Q: What is the target, and where does the binder sit?

A: It is a RatA family toxin of a type II toxin-antitoxin system, from a Gammaproteobacteria bacterium. The binder, a 68-residue miniprotein, lays its first helix between target helices and strands. All structures and binding outcomes here are computed estimates, not measurements.

Q: The target sequence is: MKEISRSALLPFSAKQMFDVVNDVALYQDYLPSCSRSEVIESSPEFMVARLTLTKAGVSQQFTTRNKLVDPQRIDLQLVEGPFTSLNGYWLFSQLGNDGCKTEMNLTFDFNSRMLNATFGKVFEQVADSLVEAFCDRAKVLYSND

The starting binder, our first reference, is: MTKEEQQLAFVVLMLIDADEDIGDLLGKPDAKFEFGDVKIKARKDGNTITFSFEPEDEVREVTLELEQ

Here is the predicted structure of the unmutated complex.
Amino acid sequence: MKEISRSALLPFSAKQMFDVVNDVALYQDYLPSCSRSEVIESSPEFMVARLTLTKAGVSQQFTTRNKLVDPQRIDLQLVEGPFTSLNGYWLFSQLGNDGCKTEMNLTFDFNSRMLNATFGKVFEQVADSLVEAFCDRAKVLYSND
Amino acid sequence: MTKEEQQLAFVVLMLIDADEDIGDLLGKPDAKFEFGDVKIKARKDGNTITFSFEPEDEVREVTLELEQ
């Protein structure tokens, strides 16, 4: 089992960052390699989301059930996809009037040690890009002065 | 596609996403690249691509149809 954690201090409120990360239907418009993003079911307390990732003609799809504590937390659990198991969370901690500490944690397992090691290494390289993509999206939505 | 093959394909997708040089190599009919201790070969044949993983004691492969 592998665990990956990232955090960033961002000049947006916890609510703003929660809303960016929770607006899954828009992921396909700006997230790297996300060719399709769907909200299958949603309520104020949960969301079932399906994502399709495509790169160089190779596609993979996965579905999660997310538990929502607006604006502070999103918990992720795999429903269907290429992992043996996948769990994770986002935390959004308000800093003063205008800032937020955004944290991401991902815990996963594949059937083999080789795949766990390989994915862990590659996802560490992608994780910063993912957080940056959400920050850039927040800039588009909230910061155009 | 078996669960193992699905997992192999997903890890390859993430490698292509993480490393621009890997993506460039896949423009060729045959490509070889390394990530950590893993050596990967990619072979295009028509509308399919086959990924082979080494240096496990057993070679593992997955063949995918390329999306149009």
């Amino acid at each position: 089992m592998k665990e990956i954690s990232r955090s960033a201090l961002l000049p947006f409120s916890a609510k703003q960052m929660f809303d960016v990360v929770n607006d899954v239907a828009l992921y396909q418009d700006y997230l790297p390699s996300c060719s399709r993003s769907e909200v299958i079911e949603s309520s104020p307390e949960f969301m079932v989301a399906r994502l399709t990732l495509t790169k160089a003609g190779v596609s993979q799809q996965f579905t999660t059930r997310n538990k929502l504590v607006d604006p502070q937390r999103i918990d992720l659990q795999l429903v269907e996809g290429p992992f043996t198991s996948l769990n994770g969370y986002w935390l959004f901690s308000q800093l003063g009037n205008d800032g937020c500490k955004t944290e991401m944690n991902l815990t996963f397992d594949f059937n083999s040690r080789m795949l766990n090691a390989t994915f862990g290494k590659v996802f560490e390289q992608v994780a910063d890009s993912l957080v940056e993509a959400f920050c850039d999206r927040a800039k588009v939505l909230y910061s155009n002065d | 596609m078996t669960k193992e093959e699905q997992q192999l394909a997903f890890v390859v997708l993430m490698l292509i996403d993480a490393d621009e040089d890997i993506g460039d190599l896949l423009g060729k009919p045959d490509a070889k690249f390394e990530f950590g201790d893993v050596k990967i070969k990619a072979r295009k044949d028509g509308n399919t691509i086959t990924f082979s993983f080494e240096p496990e004691d057993e070679v593992r492969e997955v063949t995918l149809e390329l999306e149009q």

Binder Q6 rests on target P82, and binder A18 grazes target V122, Q125 and V126. Does Q6R+A18F hurt binding?

A: No, predicted binding is essentially unchanged, so the reference stays. R6 forms a salt bridge with target E80 and F18 fills out against the target helix, but binder K3 loses its backbone hydrogen bonds, perhaps offsetting the gains.

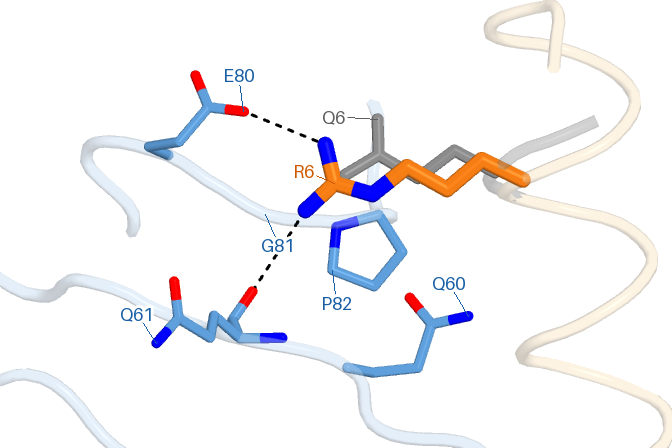
Q6R near target E80, G81 and P82, with the old side chain gray, the new one orange and target residues blue. Here and below, any dashes link polar atoms that lie close in one sampled model; a bond that most other predictions lack is treated as absent in the text.

Q: Binder F10 nestles among target L53, F83, F110 and F119, while L15 meets target T118 and V122. Does binding survive F10W+L15F intact?

A: No, it is predicted to weaken, and no reliable pose emerges. Either larger ring could crowd the helix's hydrophobic face.

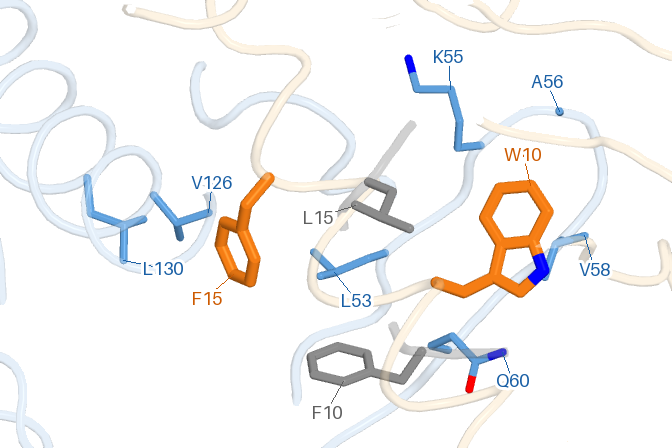
F10W+L15F with target L53, Q60 and V126.

Q: Binder A9 skims target V58 and Q60. If A9V were the only difference from the reference, would binding remain the same?

A: Yes, in the prediction. Valine also only skims them, apparently adding little buried surface. A9 stays.

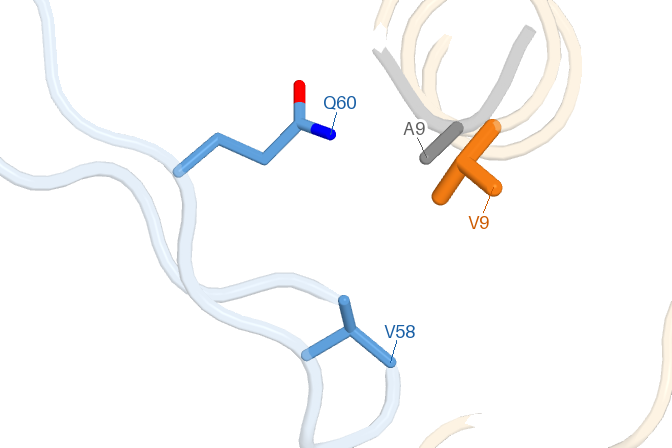
A9V beside target V58 and Q60.

Q: Binder F35 lies against target K121, V122 and Q125, and D37 brushes K121. Which direction does affinity move with F35Y+D37M?

A: Predicted affinity stays put, as does the reference. Y35 keeps target K121 and V122, probably because the ring is preserved, and M37 finds no lasting partner.

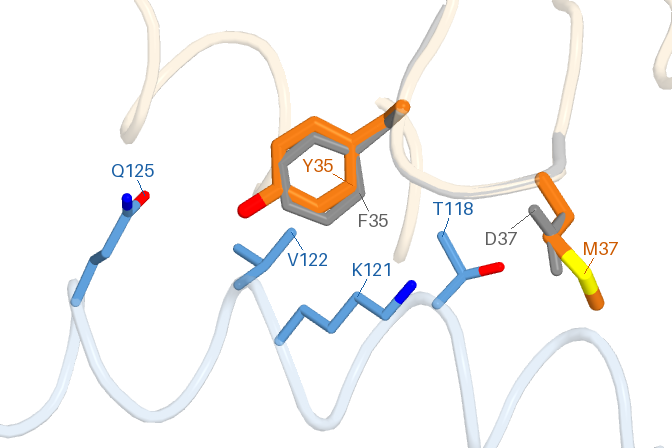
F35Y+D37M near target K121, V122 and Q125.

Q: Binder Q7 hydrogen-bonds to target T84 and the backbone of P82 and N111; E56 has no regular contact. Judge Q7S+E56R: does binding drop?

A: No, modelled binding holds steady, and neither change is kept. S7 retains the bond to target P82, which may suffice, while R56 stays unengaged.

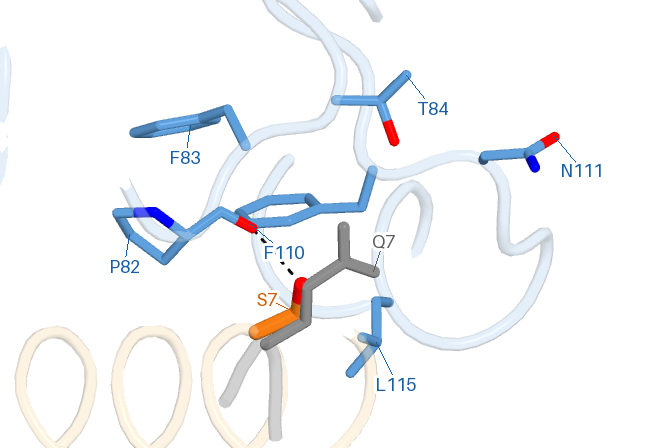
Q7S among target P82, T84, F110 and N111.

Q: Binder F51 touches target V58, and L66 touches target G57. Does F51I+L66N hurt binding?

A: Yes, predicted binding suffers, and the binder's placement becomes uncertain. Less hydrophobic cover for this target turn, or a disturbed binder core, could be responsible.

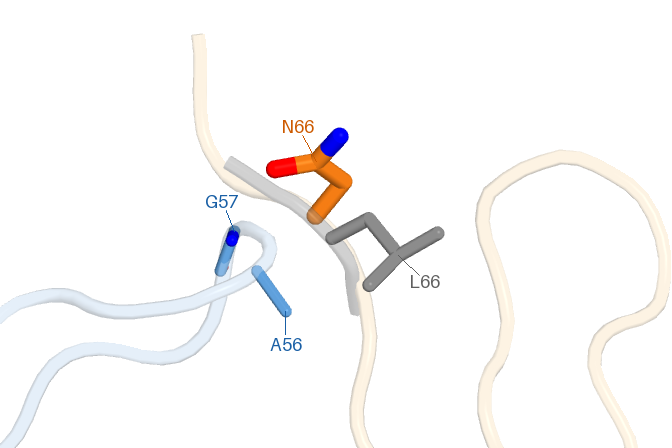
L66N near target A56 and G57.

Q: Binder K3 hydrogen-bonds to the backbone of target G81 and F83, Q7 makes its bonds nearby, and F53 meets target M114. Does binding survive K3R+Q7L+F53M intact?

A: No, it is predicted to weaken sharply, with no dependable pose. Leucine cannot make the side-chain hydrogen bonds that glutamine or serine can, a plausible cause, though three changes share the result.

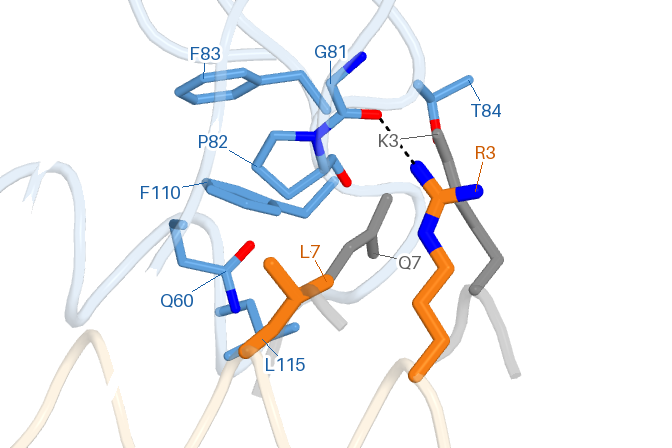
Q7L and K3R with target G81, P82, F83 and T84.

Q: Binder D17 hydrogen-bonds to target S33, and V38 leans on target M114. If D17A+V38T were the only difference, would binding remain the same?

A: No, it is expected to increase, making this the new reference. T38 hydrogen-bonds to target T118, while A17 only grazes target S33 and K55. The new bond may help, as may removing a charge that is costly to bury.

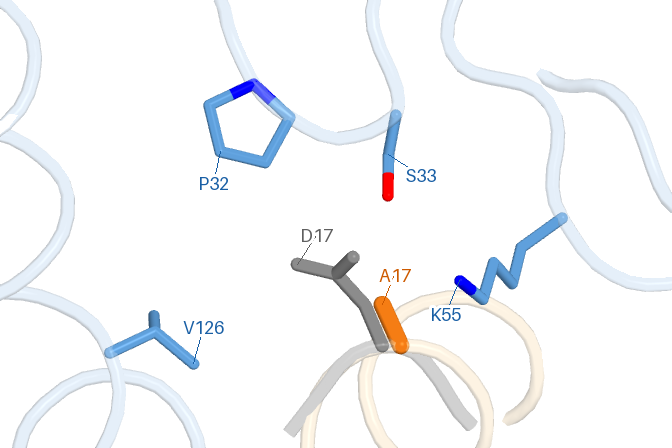
D17A near target P32, S33 and K55.

Q: Binder M14 contacts target F119 and V122, F53 contacts target M114, and R60 now has no stable partner. Which way does affinity move with M14F+F53L+R60L?

A: Upward, by prediction, and all three carry forward. F14 additionally reaches target L53 and F123, while binder L53 and L60 both meet target L115. Fuller hydrophobic packing is the likely reason.

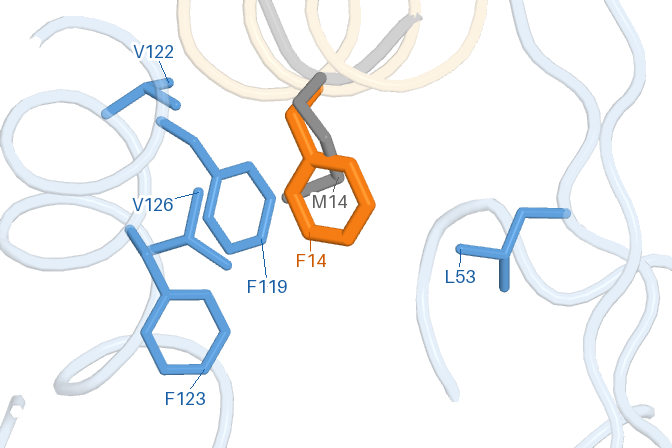
M14F among target L53, F119, V122 and F123.

Q: Binder I16 rests on target K55, and A18 skims target V122 and V126. Judge I16V+A18F: does binding drop?

A: Yes, computed binding drops, so both are set aside. V16 keeps target K55 and F18 settles on V126, while binder L13 slips off target S59. These contacts do not clearly explain the loss.

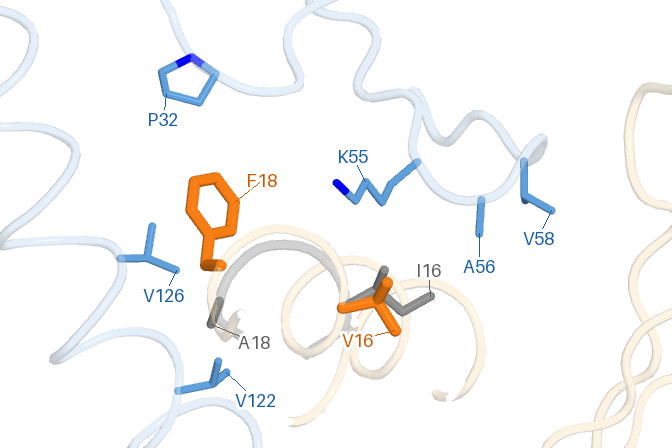
I16V+A18F with target K55, V58, V122 and V126.

Q: Binder F35 covers target K121, V122 and Q125, while F51 and L64 meet target V58. Does F35M+F51R+L64I hurt binding?

A: Yes, severely in the prediction, and no trustworthy pose is found. A charge at hydrophobic binder position 51 is one suspect, and losing the ring at 35 is another.

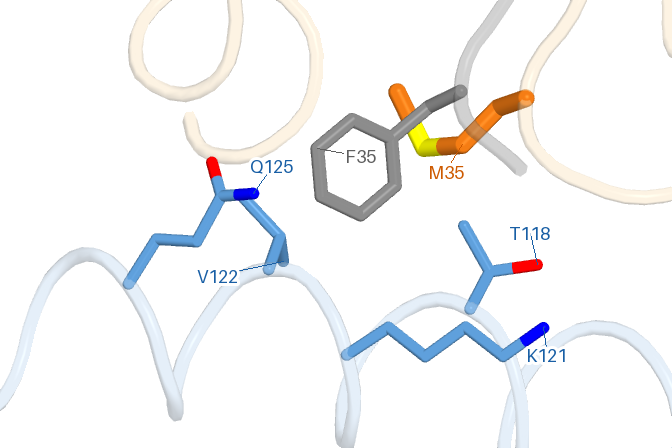
F35M, laid onto the earlier design's pose, by target T118, K121, V122 and Q125.

Q: Binder P55 makes glancing contact with target M114. Does binding survive P55F intact?

A: Yes, and it is predicted to improve, giving a new reference. The ring spreads over target R113, M114 and A117, and binder E56 gains a salt bridge to R113. This lone change earns the credit, probably by covering a helix surface that proline hardly reaches.

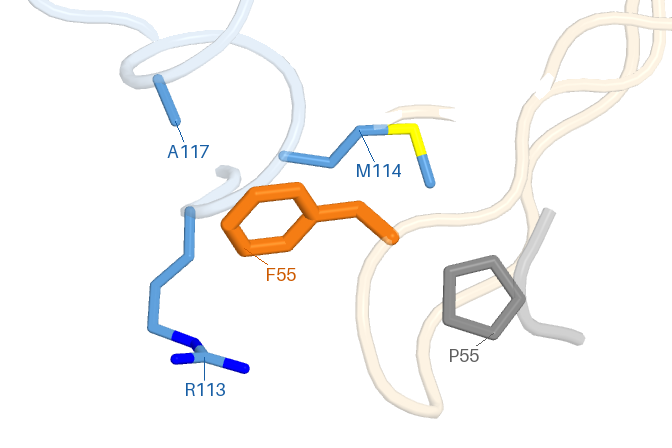
P55F by target R113, M114 and A117, with the old binder laid onto the new pose.

Q: Binder K3 bonds to the backbone of target G81 and F83, and A18 still just brushes the target helix. If K3R+A18F were the only difference, would binding remain the same?

A: No, modelled binding would increase, and both join the reference. R3 adds a hydrogen bond to the target P82 backbone, and F18 contacts target P32, S33 and V126. Both changes appear earlier without a gain, so their value seems to depend on the surrounding residues.

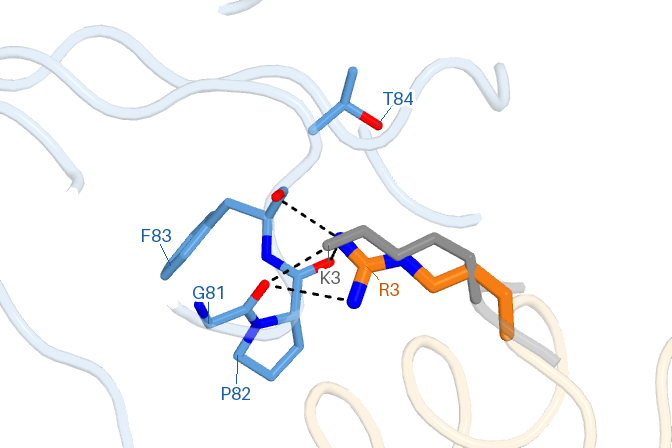
K3R beside target G81, P82 and F83.

Q: Binder L13 touches target L53, K55, V58 and Q60, I16 touches K55, and L26 grazes target A56. Where does affinity go with L13A+I16V+L26V?

A: Upward in the prediction, so this becomes the reference. A13 keeps only target Q60, V16 adds V58, V26 meets A56, and binder F10 reaches target L78. Smaller side chains may let the helix seat better. I16V also features in a weaker variant, so trimming it is no gain in every setting.

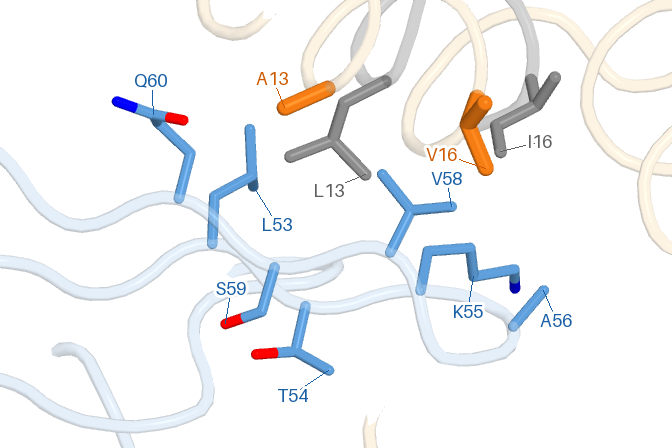
L13A+I16V along target L53, K55, V58 and Q60.

Q: Binder V16 contacts target K55 and V58, A17 sits against target L53 with a backbone hydrogen bond to S33, and E58 meets target M114. Judge V16Y+A17T+E58M: does binding drop?

A: Yes, predicted binding drops steeply. Y16 shifts toward target A56, T17 bonds to target K55 instead, M58 disengages, and binder F10 loses target L78. The added bulk may unseat the helix.

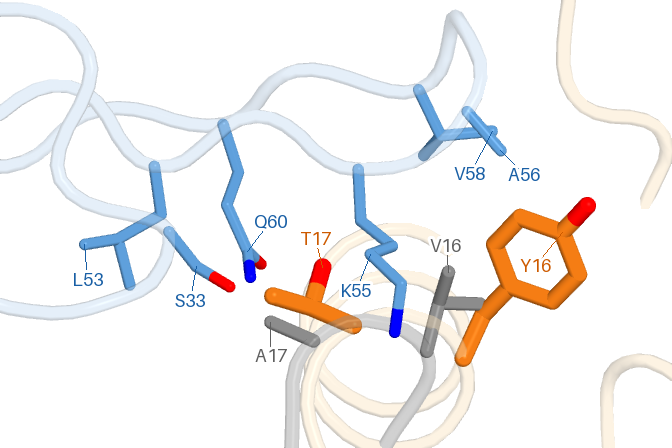
V16Y+A17T near target S33, L53, K55 and A56.

Q: Binder D21 and D45 have no consistent target contact. Does D21R+D45K hurt binding?

A: Yes, it is predicted to. Neither new residue engages the target, though binder F10 loses target L78 and L86. Direct contacts offer no cause; the two charge reversals may act indirectly.

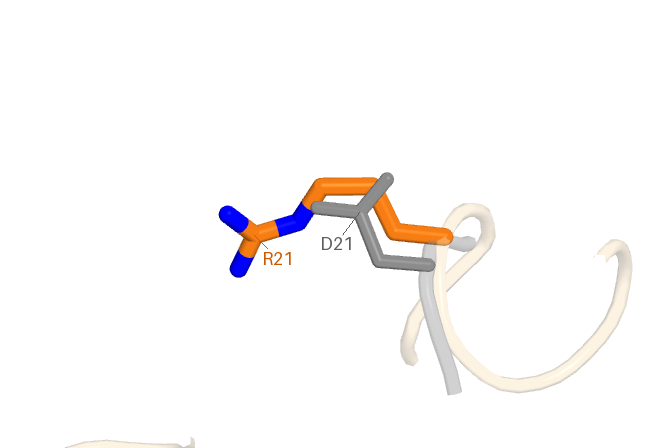
D21R, with no target residue close enough to be drawn.

Q: Binder G36 brushes target K121, and I49 has no regular partner. Does binding survive G36A+I49V intact?

A: No, computed binding weakens. A36 presses on target K121 and V49 skims V58, but binder F55 loses target A117 and Q7 loses L115. A stiffer loop or looser binder core might shift the fit.

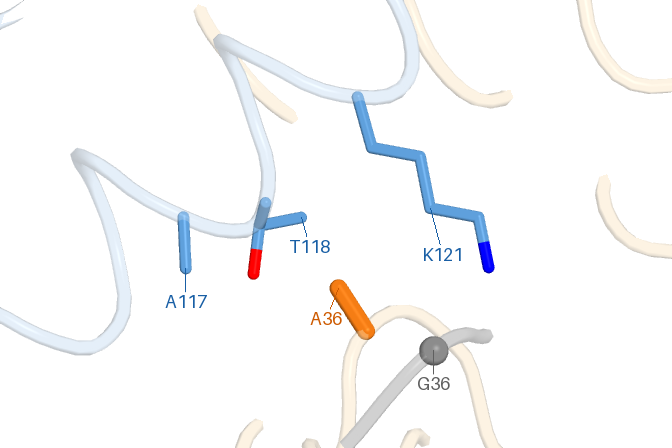
G36A near target A117, T118 and K121.

Q: Which design is best overall?

A: The reference reached with L13A+I16V+L26V, which also carries K3R, M14F, D17A, A18F, V38T, F53L, P55F and R60L. It is predicted to bind far better than the start, with a confidently modelled interface.

Its sequence is: MTREEQQLAFVVAFLVAFDEDIGDLVGKPDAKFEFGDTKIKARKDGNTITFSLEFEDEVLEVTLELEQ

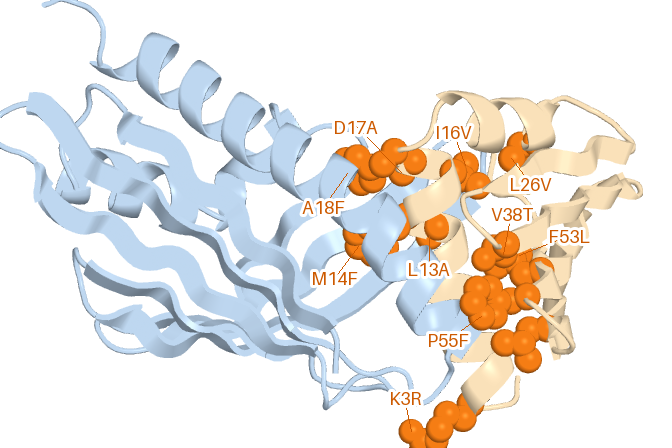
The whole final complex, target pale blue and binder pale orange, with side chains that differ from the start as orange spheres.

Q: What does this target want from a binder?

A: The predictions favor a hydrophobic helix face, with binder F10, V11, F14, L15 and F18 against target L53, F62, F110, F119, V122 and V126. They favor small residues at binder 13, 16 and 17, facing the target strands, and hydrogen-bonding side chains at 3 and 7, near the target P82 loop. Along the target helix from R113 to V122, they favor rings at binder 35 and 55, leucines at 53 and 60, and threonine at 38.

They disfavor variants with larger rings at binder 10 and 15, leucine at 7, added bulk at 16 and 17, replacement of F51 or G36, or charge reversals at 21 and 45. Those changes all come in combinations, so individual blame is uncertain; only P55F shows a predicted gain on its own.